Target, a bacterial SDR family oxidoreductase: MAIPGDIRDETFCGQLVKQAVIGLGGLDILVNNAGRQQFCESIEALTTEDFDATFKTNVYAMFWITKAAIPHLSRDSVIINTSSVQAYEPSEILLDYAQTKAAIVAFTKSLAKQLAPKGIRVNAVAPGPYWTVLQCCGGQPQEKVEKFGANAPLGRPGQPVEIAPLYVTLAAEENSYTSGQVWCSDGGTGTL

Starting minibinder: SDADVAVFAFILEPNDEQAFFAVSLIRLIRRYLRKKKREADEDKGGKLKFRRGLMLIALGSDDPTEAAWEAIRAVLASGDDDN

A model of the two together, with the target as the first chain:
Amino acid sequence: MAIPGDIRDETFCGQLVKQAVIGLGGLDILVNNAGRQQFCESIEALTTEDFDATFKTNVYAMFWITKAAIPHLSRDSVIINTSSVQAYEPSEILLDYAQTKAAIVAFTKSLAKQLAPKGIRVNAVAPGPYWTVLQCCGGQPQEKVEKFGANAPLGRPGQPVEIAPLYVTLAAEENSYTSGQVWCSDGGTGTL
Amino acid sequence: SDADVAVFAFILEPNDEQAFFAVSLIRLIRRYLRKKKREADEDKGGKLKFRRGLMLIALGSDDPTEAAWEAIRAVLASGDDDN
């Protein structure tokens, strides 16, 4: 089931959750993996409009979707939010993005405490440098491609298949004592 | 019905990077959940459980591309990601 739309729209976020619950007949696992990222050369160049768009996409939407989902969650349900190593070691060129990823950590920890009496676990994943489709398809200079992720102790970026086990394990009922946590996969950097 | 149905609620304001990452994550989580369902169905003692209902939310950039939407629809429509 695919439900396309703009999650910077609170009304759409509510409709999205309703349609998802109807289509599934319930909801056990919520993954907030939304992200908007842009380069920010300087604070003077970062417009209020761009700042607002990043927060609406990464933070407000997480809040709106999660709030709409709560009535449909039950004991043993899980929420998993995508943060970033940027929440802990921000880059100078990601001023707005890094703030939103830090906000996701705080949201995760606070909500986990609030929902624990209901048997609902809430955690985050903080990925390090991972390959994207641009790295595979972009025709980039070989020098730039070779530098991506090279500073990690494993000497390379991660692949999407290498982060998925964290989400699966956090969602698994066997992992019943893990809540309010941030799990990092950063190629050995040890950011958290 | 008789399959573990995962909800993949996608909001792509795409760039292709976010779409590709989301598709990869969805595929692997669906494969895991379907594997757990098969193991639970084969468990004579009823010791293994399976779970249904996975909602993955991915956002793109401010300028969605049809290619990103086609990739997401293809993964969701396949119904066969048991590899």
């Amino acid at each position: 089931m695919a439900i396309p739309g703009d999650i910077r729209d609170e009304t759409f976020c509510g409709q999205l959750v309703k349609q998802a619950v109807i289509g599934l007949g319930g909801l056990d696992i919520l993954v907030n993996n939304a992200g908007r990222q842009q380069f920010c050369e300087s604070i003077e160049a970062l417009t209020t409009e761009d700042f607002d768009a990043t927060f609406k996409t990464n933070v407000y939407a997480m809040f709106w979707i999660t709030k709409a989902a709560i009535p449909h969650l039950s004991r043993d349900s899980v929420i998993i939010n995508t943060s970033s190593v940027q929440a802990y070691e921000p880059s100078e060129i990601l001023l707005d993005y890094a703030q939103t990823k830090a906000a996701i950590v705080a949201f995760t920890k606070s909500l986990a405490k609030q929902l624990a009496p209901k048997g609902i676990r809430v955690n985050a994943v903080a990925p390090g440098p991972y390959w994207t489709v641009l790295q595979c398809c972009g025709g980039q200079p070989q020098e730039k491609v070779e530098k991506f992720g090279a500073n990690a102790p494993l000497g390379r970026p991660g692949q999407p298949v290498e982060i998925a086990p964290l989400y699966v394990t956090l969602a698994a009922e066997e992992n019943s004592y893990t809540s309010g946590q941030v799990w990092c996969s950063d190629g050995g950097t040890g950011t958290l | 019905s008789d399959a573990d149905v995962a909800v993949f609620a996608f909001i792509l304001e795409p760039n292709d990077e976010q779409a590709f990452f989301a598709v990869s994550l969805i595929r692997l989580i669906r494969r895991y959940l379907r594997k757990k369902k098969r193991e639970a169905d084969e468990d004579k003692g009823g010791k293994l459980k399976f779970r249904r209902g996975l909602m993955l939310i991915a956002l793109g950039s401010d300028d969605p591309t049809e290619a990103a939407w086609e990739a997401i629809r293809a993964v969701l429509a396949s119904g066969d990601d048991d590899n």

All structures and binding changes here are computed, not measured: a model predicts each interface and scores it.

Trial 1. What does Leu25Arg do? Leu25, in the binder's first helix, rests against target Ala164 and Tyr167.

Result: The variant is inferior to the starting design by the score and is dropped. Arg25 cannot be placed with confidence, but a charge probably suits this largely nonpolar patch poorly.

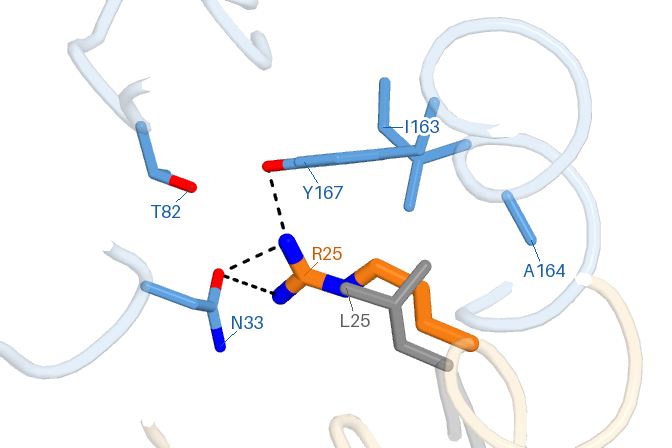
Leu25Arg with target Asn33, Thr82, Ile163, Ala164 and Tyr167; close-ups show the old side chain gray, the new one orange and target residues blue. The close-ups each come from a single predicted structure, whose polar contacts are dashed; the text goes by what most predictions agree on, which may be fewer bonds.

Trial 2. How does Phe10Val + Leu54Lys fare? On the binder's first strand, Phe10 grazes target Ile3, Pro4 and Gly5; on its second, Leu54 grazes target Ile29 and Val31.

Result: Far superior by the score, this becomes the best design so far. The binder shifts, and Lys54 lies along target residues Leu24 to Asp28, forming backbone hydrogen bonds with Asp28 and Ile29. Val10 makes only light contact. Lysine may suit this loop's polar backbone, though neither mutation is tested alone.

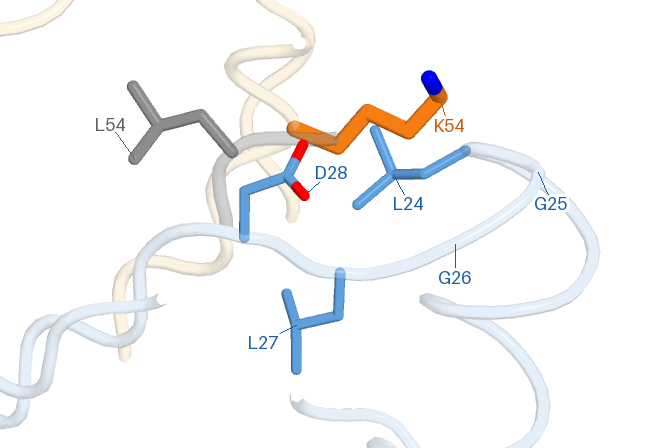
Leu54Lys with target Leu24 to Asp28, the old binder overlaid on the new pose.

Trial 3. What follows from Gly53Ile? Gly53, in the binder's second strand, hydrogen-bonds through its backbone to target Asp28.

Result: By the score it is far inferior, so glycine stays. Ile53 finds no lasting partner, and the binder moves, losing first-helix contacts with target Val168 and Glu173. A branched, nonpolar side chain probably fits badly beside the acidic Asp28.

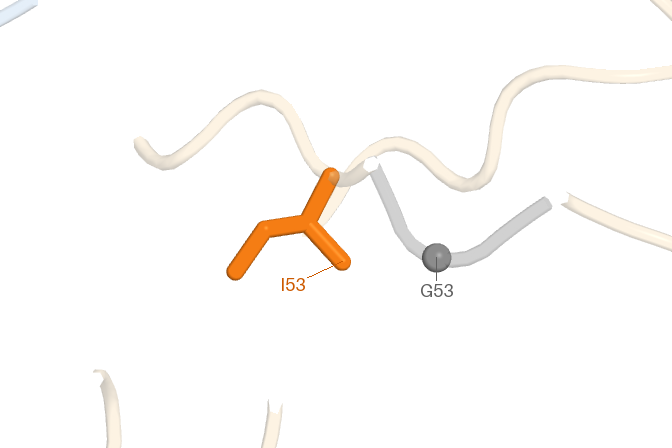
Gly53Ile, with the old binder overlaid on the new pose.

Trial 4. What about Ile29Gln? The binder's Ile29, in the first helix, sits against target Val168.

Result: The mutation is superior by the score and is kept. Gln29 only brushes target Ile29 and Val168, and binder Gly53 loses its hydrogen bond, so the contacts do not explain the gain. Possibly the helix prefers a side chain that does not branch next to the backbone.

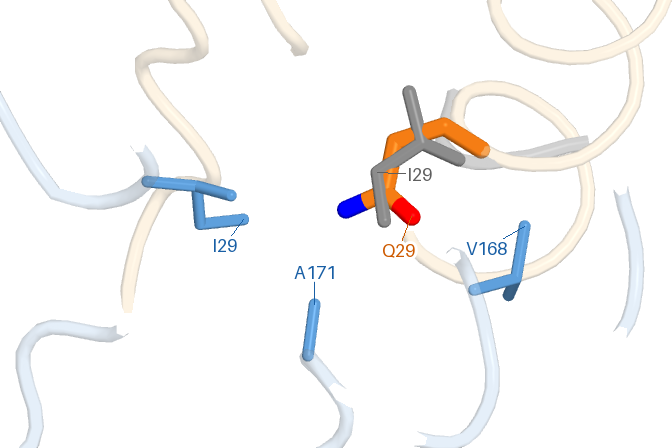
Ile29Gln with target Ile29, Val168 and Ala171.

Trial 5. What happens when Tyr32Phe removes a hydroxyl? Tyr32, in the binder's first helix, touches target Val168, Ala172 and Glu174, and hydrogen-bonds to Glu174 and the Glu173 backbone.

Result: Phenylalanine is superior by the score and carries forward. The ring stays on target Val168 and Ala172 without the hydrogen bonds, while binder Ala9 and Val10 gain contacts with target Met1. This suggests that nonpolar packing matters more here than the hydroxyl's bonds.

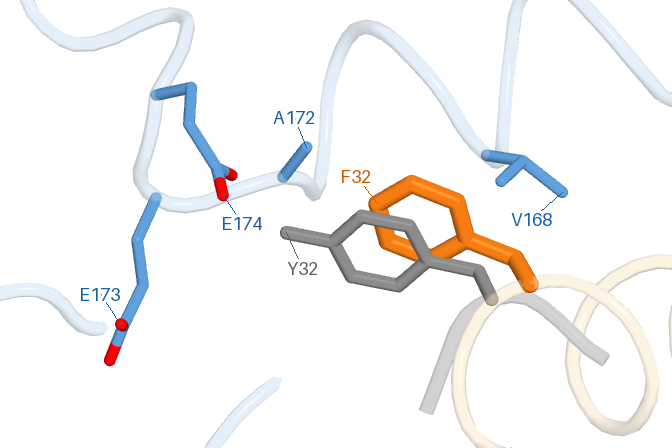
Tyr32Phe with target Val168, Ala172, Glu173 and Glu174.

Trial 6. How does Gly53Arg compare? The binder's Gly53 now scarcely reaches target Asp28.

Result: The variant is superior by the score and becomes the best design so far. Arg53 lies against target Ile29 and forms salt bridges with Asp28 and Glu173, although binder Lys54 gives up some packing. A long, positive side chain seems to match this acidic site as isoleucine does not.

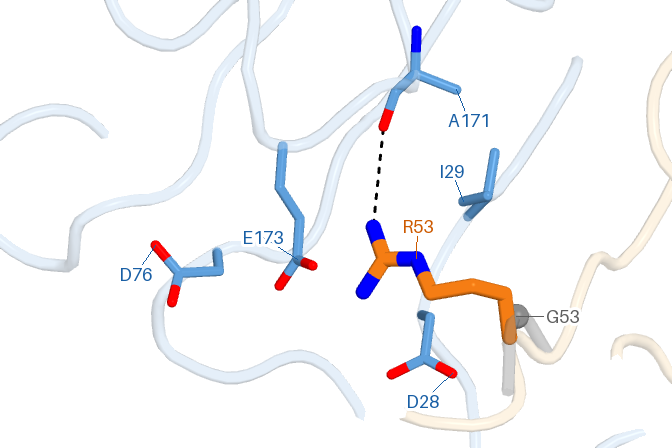
Gly53Arg with target Asp28, Ile29, Asp76, Ala171 and Glu173.

Trial 7. What does Phe32Ser do? The binder's Phe32 covers target Val168 and Ala172.

Result: Serine is far inferior by the score, and phenylalanine stays. Ser32 hardly reaches target Val168, and binder residues 11 to 13 lose contacts too. A small polar group likely leaves the nonpolar patch uncovered.

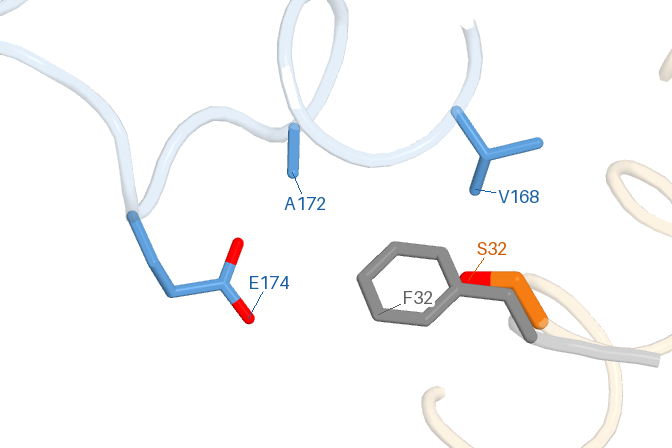
Phe32Ser with target Val168, Ala172 and Glu174.

Trial 8. What comes of Leu12Gly + Phe20Glu? Binder loop residue Leu12 touches target Gly5, Ile7 and Leu16 and pairs with the Ile3 backbone. Phe20, in the binder's first helix, meets target Thr132, Val133 and Pro160.

Result: Both mutations are kept, as the pair is superior by the score. Gly12 adds a backbone hydrogen bond to target Gly5, while Glu20 retains only Pro160. Glycine's flexibility may extend the strand pairing, but the credit cannot be divided.

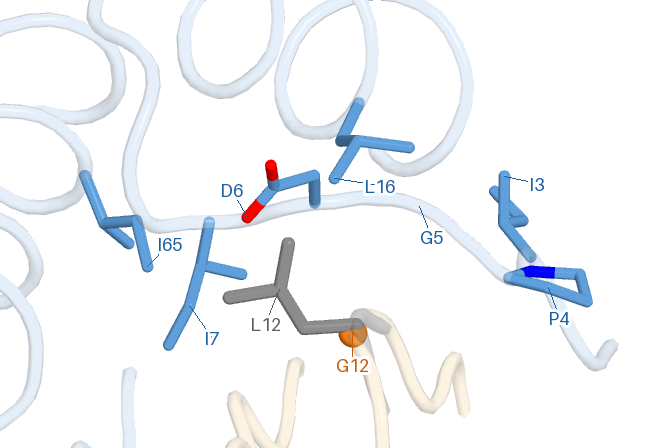
Leu12Gly with target Ile3 to Ile7, Leu16 and Ile65.

Trial 9. How does Glu17Asp + Arg53Gln fare? In the binder, first-helix Glu17 touches target Thr132, and Arg53 bridges target Asp28 and Glu173.

Result: By the score the pair is about level with the best design so far, which stands. Asp17 adds a hydrogen bond to target Thr132, while neutral Gln53 loses the salt bridges. The effects may cancel, or both may be small.

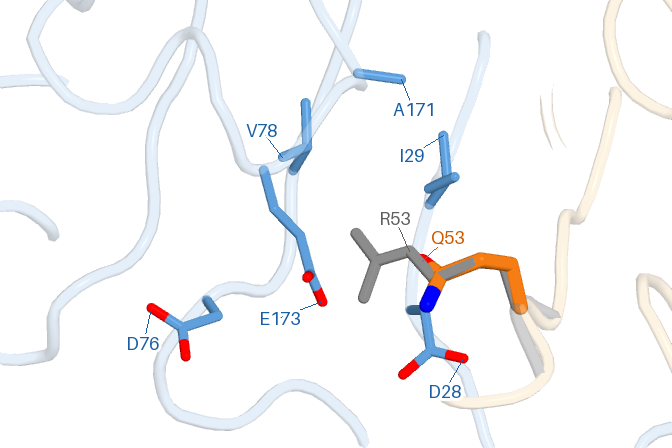
Arg53Gln with target Asp28, Ile29, Asp76, Val78, Ala171 and Glu173.

Trial 10. What about Val7Ala + Asp43Ala? The binder's first-strand Val7 leans on target Leu24; its loop residue Asp43 has no regular partner.

Result: The score hardly moves, and neither mutation is kept. Ala7 just grazes target Leu24, and Ala43 stays uninvolved, suggesting that neither side chain contributes much.

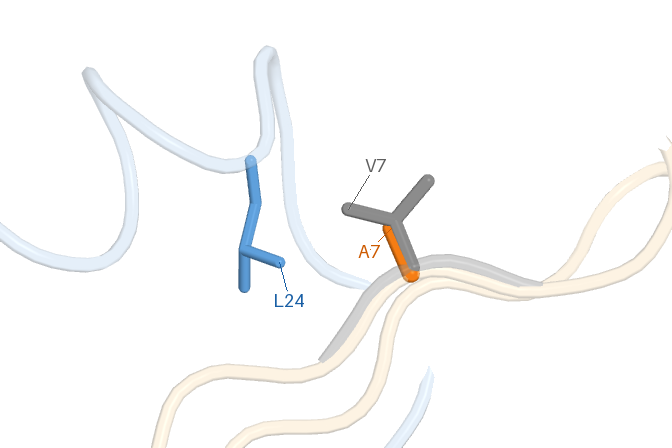
Val7Ala with target Leu24.

Trial 11. What follows from Glu20Asp + Leu59Phe? Binder Glu20 touches target Pro160, and Leu59, on the binder's second strand, touches target Asn33.

Result: Comparable by the score, the variant is set aside. Both new residues keep those partners, while binder Phe21 and Leu25 lose some packing. The two sites appear to tolerate a change in size.

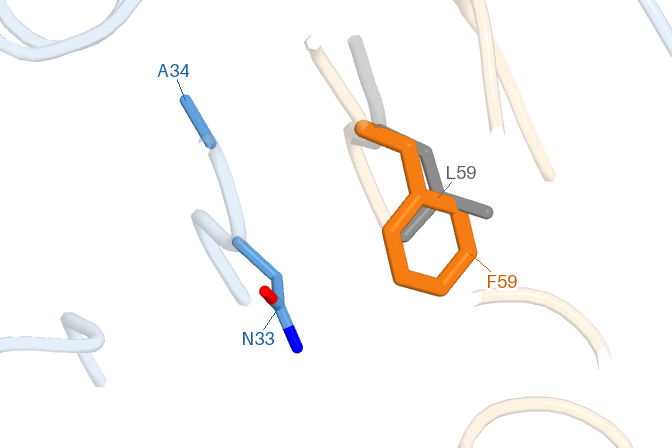
Leu59Phe with target Asn33 and Ala34.

Trial 12. What does Gln29Phe do? The binder's Gln29 lightly touches target Ile29 and Val168.

Result: The designs are roughly equal by the score, so glutamine remains. Phe29 settles against target Ile29, Val168 and Ala171, but binder Arg53 loses its contact with that isoleucine. One contact may simply be traded for another.

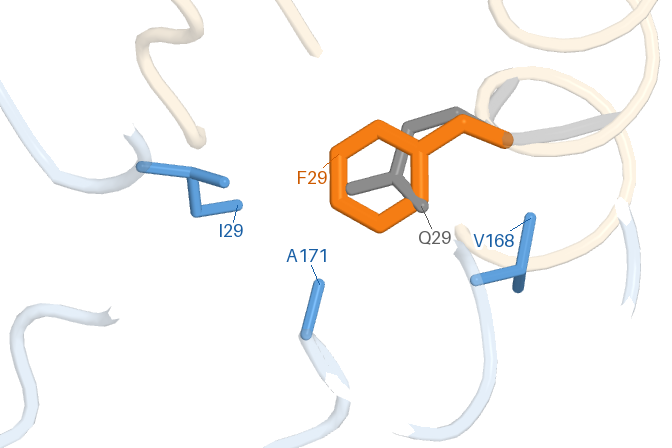
Gln29Phe with target Ile29, Val168 and Ala171.

Trial 13. How does Gly60Ser compare? Gly60, on the binder's second strand, shares a backbone hydrogen bond with target Gly35.

Result: It is neither superior nor inferior by the score, and glycine stays. Ser60 touches target Ile7, Ala34 and Thr57 and adds hydrogen bonds to the Asn33 and Thr57 backbones. The cost of taking a hydroxyl out of water may offset these gains.

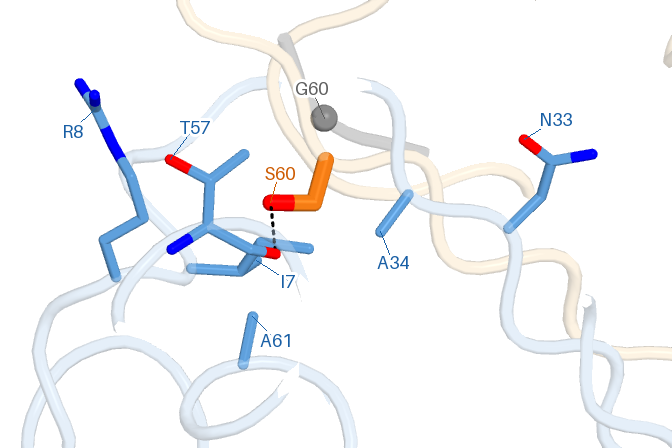
Gly60Ser with target Ile7, Arg8, Asn33, Ala34, Thr57 and Ala61.

Trial 14. What comes of Ile11Val + Glu13Asp? The binder's first-strand Ile11 contacts target Ile3 and Leu16. Its loop residue Glu13 lies against target Gly5 and the similarly charged Asp6.

Result: The score is essentially unchanged, and the pair is not adopted. Val11 keeps the same partners. Asp13 gains a salt bridge to target Arg8 but remains near Asp6, so repulsion may limit any benefit.

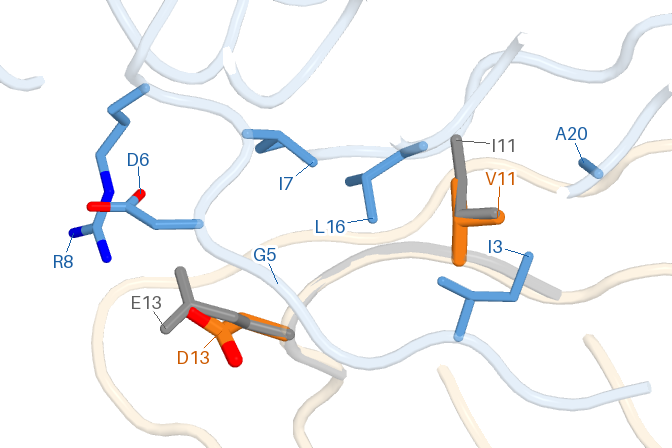
Ile11Val + Glu13Asp with target Ile3, Gly5, Asp6, Arg8 and Leu16.

Trial 15. What happens with Leu59Ile + Gly60Val? Binder Leu59 rests on target Asn33, and binder Gly60 pairs with the target's Gly35 backbone.

Result: This variant is far inferior by the score and is dropped. Ile59 nearly loses target Asn33, while Val60 meets target Ile7, Ala34 and Thr57. The binder shifts, and its first strand pairs with target Met1 through Val5 instead of Phe8. Adjacent branched side chains may crowd the site, though either could be responsible.

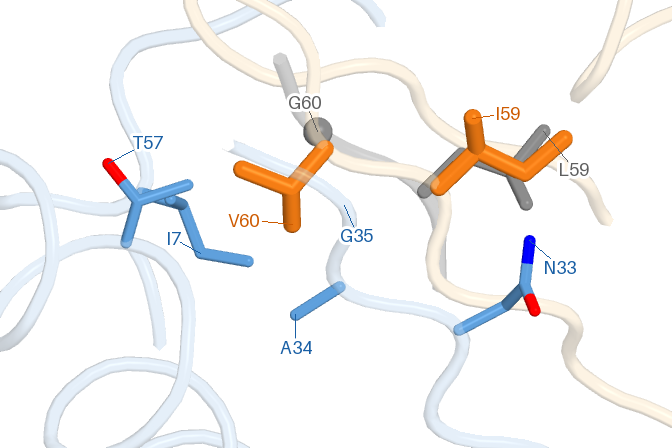
Leu59Ile + Gly60Val with target Ile7, Asn33, Ala34, Gly35 and Thr57, the old binder overlaid on the new pose.

Trial 16. How does Gln29Met + Glu70Arg fare? Binder Gln29 skims target Ile29 and Val168; Glu70, in the binder's second helix, has no consistent target contact.

Result: By the score it roughly ties the best design so far, and neither mutation is kept. Met29 rests on target Val168, Arg70 finds no partner, and binder Arg53 loses its salt bridge to target Asp28. Extra packing at position 29 again seems to bring no net gain.

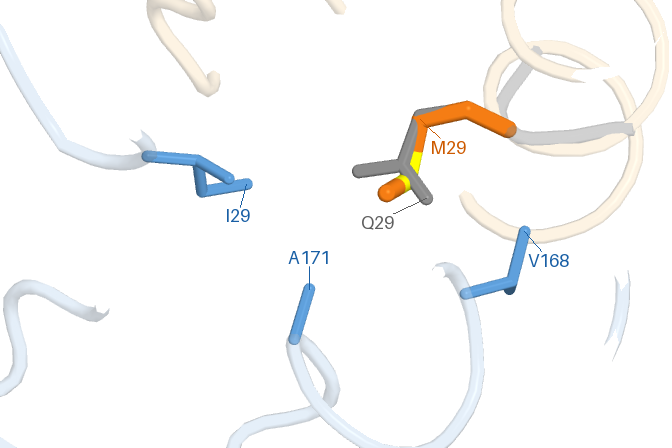
Gln29Met with target Ile29, Val168 and Ala171.

The overall best design comes from trial 8 and carries Phe10Val + Leu12Gly + Phe20Glu + Ile29Gln + Tyr32Phe + Gly53Arg + Leu54Lys. It is far superior to the start by the score, and its interface is predicted with confidence.

Its sequence: SDADVAVFAVIGEPNDEQAEFAVSLIRLQRRFLRKKKREADEDKGGKLKFRRRKMLIALGSDDPTEAAWEAIRAVLASGDDDN

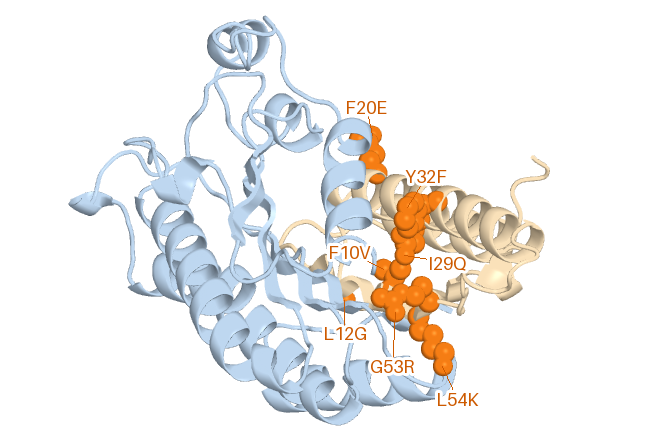
The final complex, with the target pale blue, the binder pale orange and side chains that differ from the start as orange spheres.

The predictions favor a binder that pairs backbone to backbone with the target along two stretches: binder Phe8, Val10 and Gly12 with target Met1 to Gly5, and binder Lys54, Leu56, Ala58 and Gly60 with target Asp28 to Gly35. They also favor a nonpolar helix face, with binder Phe21, Leu25, Leu28 and Phe32 covering the target from Ile163 to Ala172. Near target Asp28 and Glu173, a long polar side chain suits binder position 53: arginine forms salt bridges, though glutamine ties when accompanied by Glu17Asp. Binder position 29 accepts glutamine, phenylalanine or methionine, and position 60 glycine or serine.

In the binder, the predictions disfavor arginine at 25, isoleucine at 29 or 53, a small polar residue at 32, and isoleucine at 59 together with valine at 60. Added contacts alone do not ensure stronger predicted binding.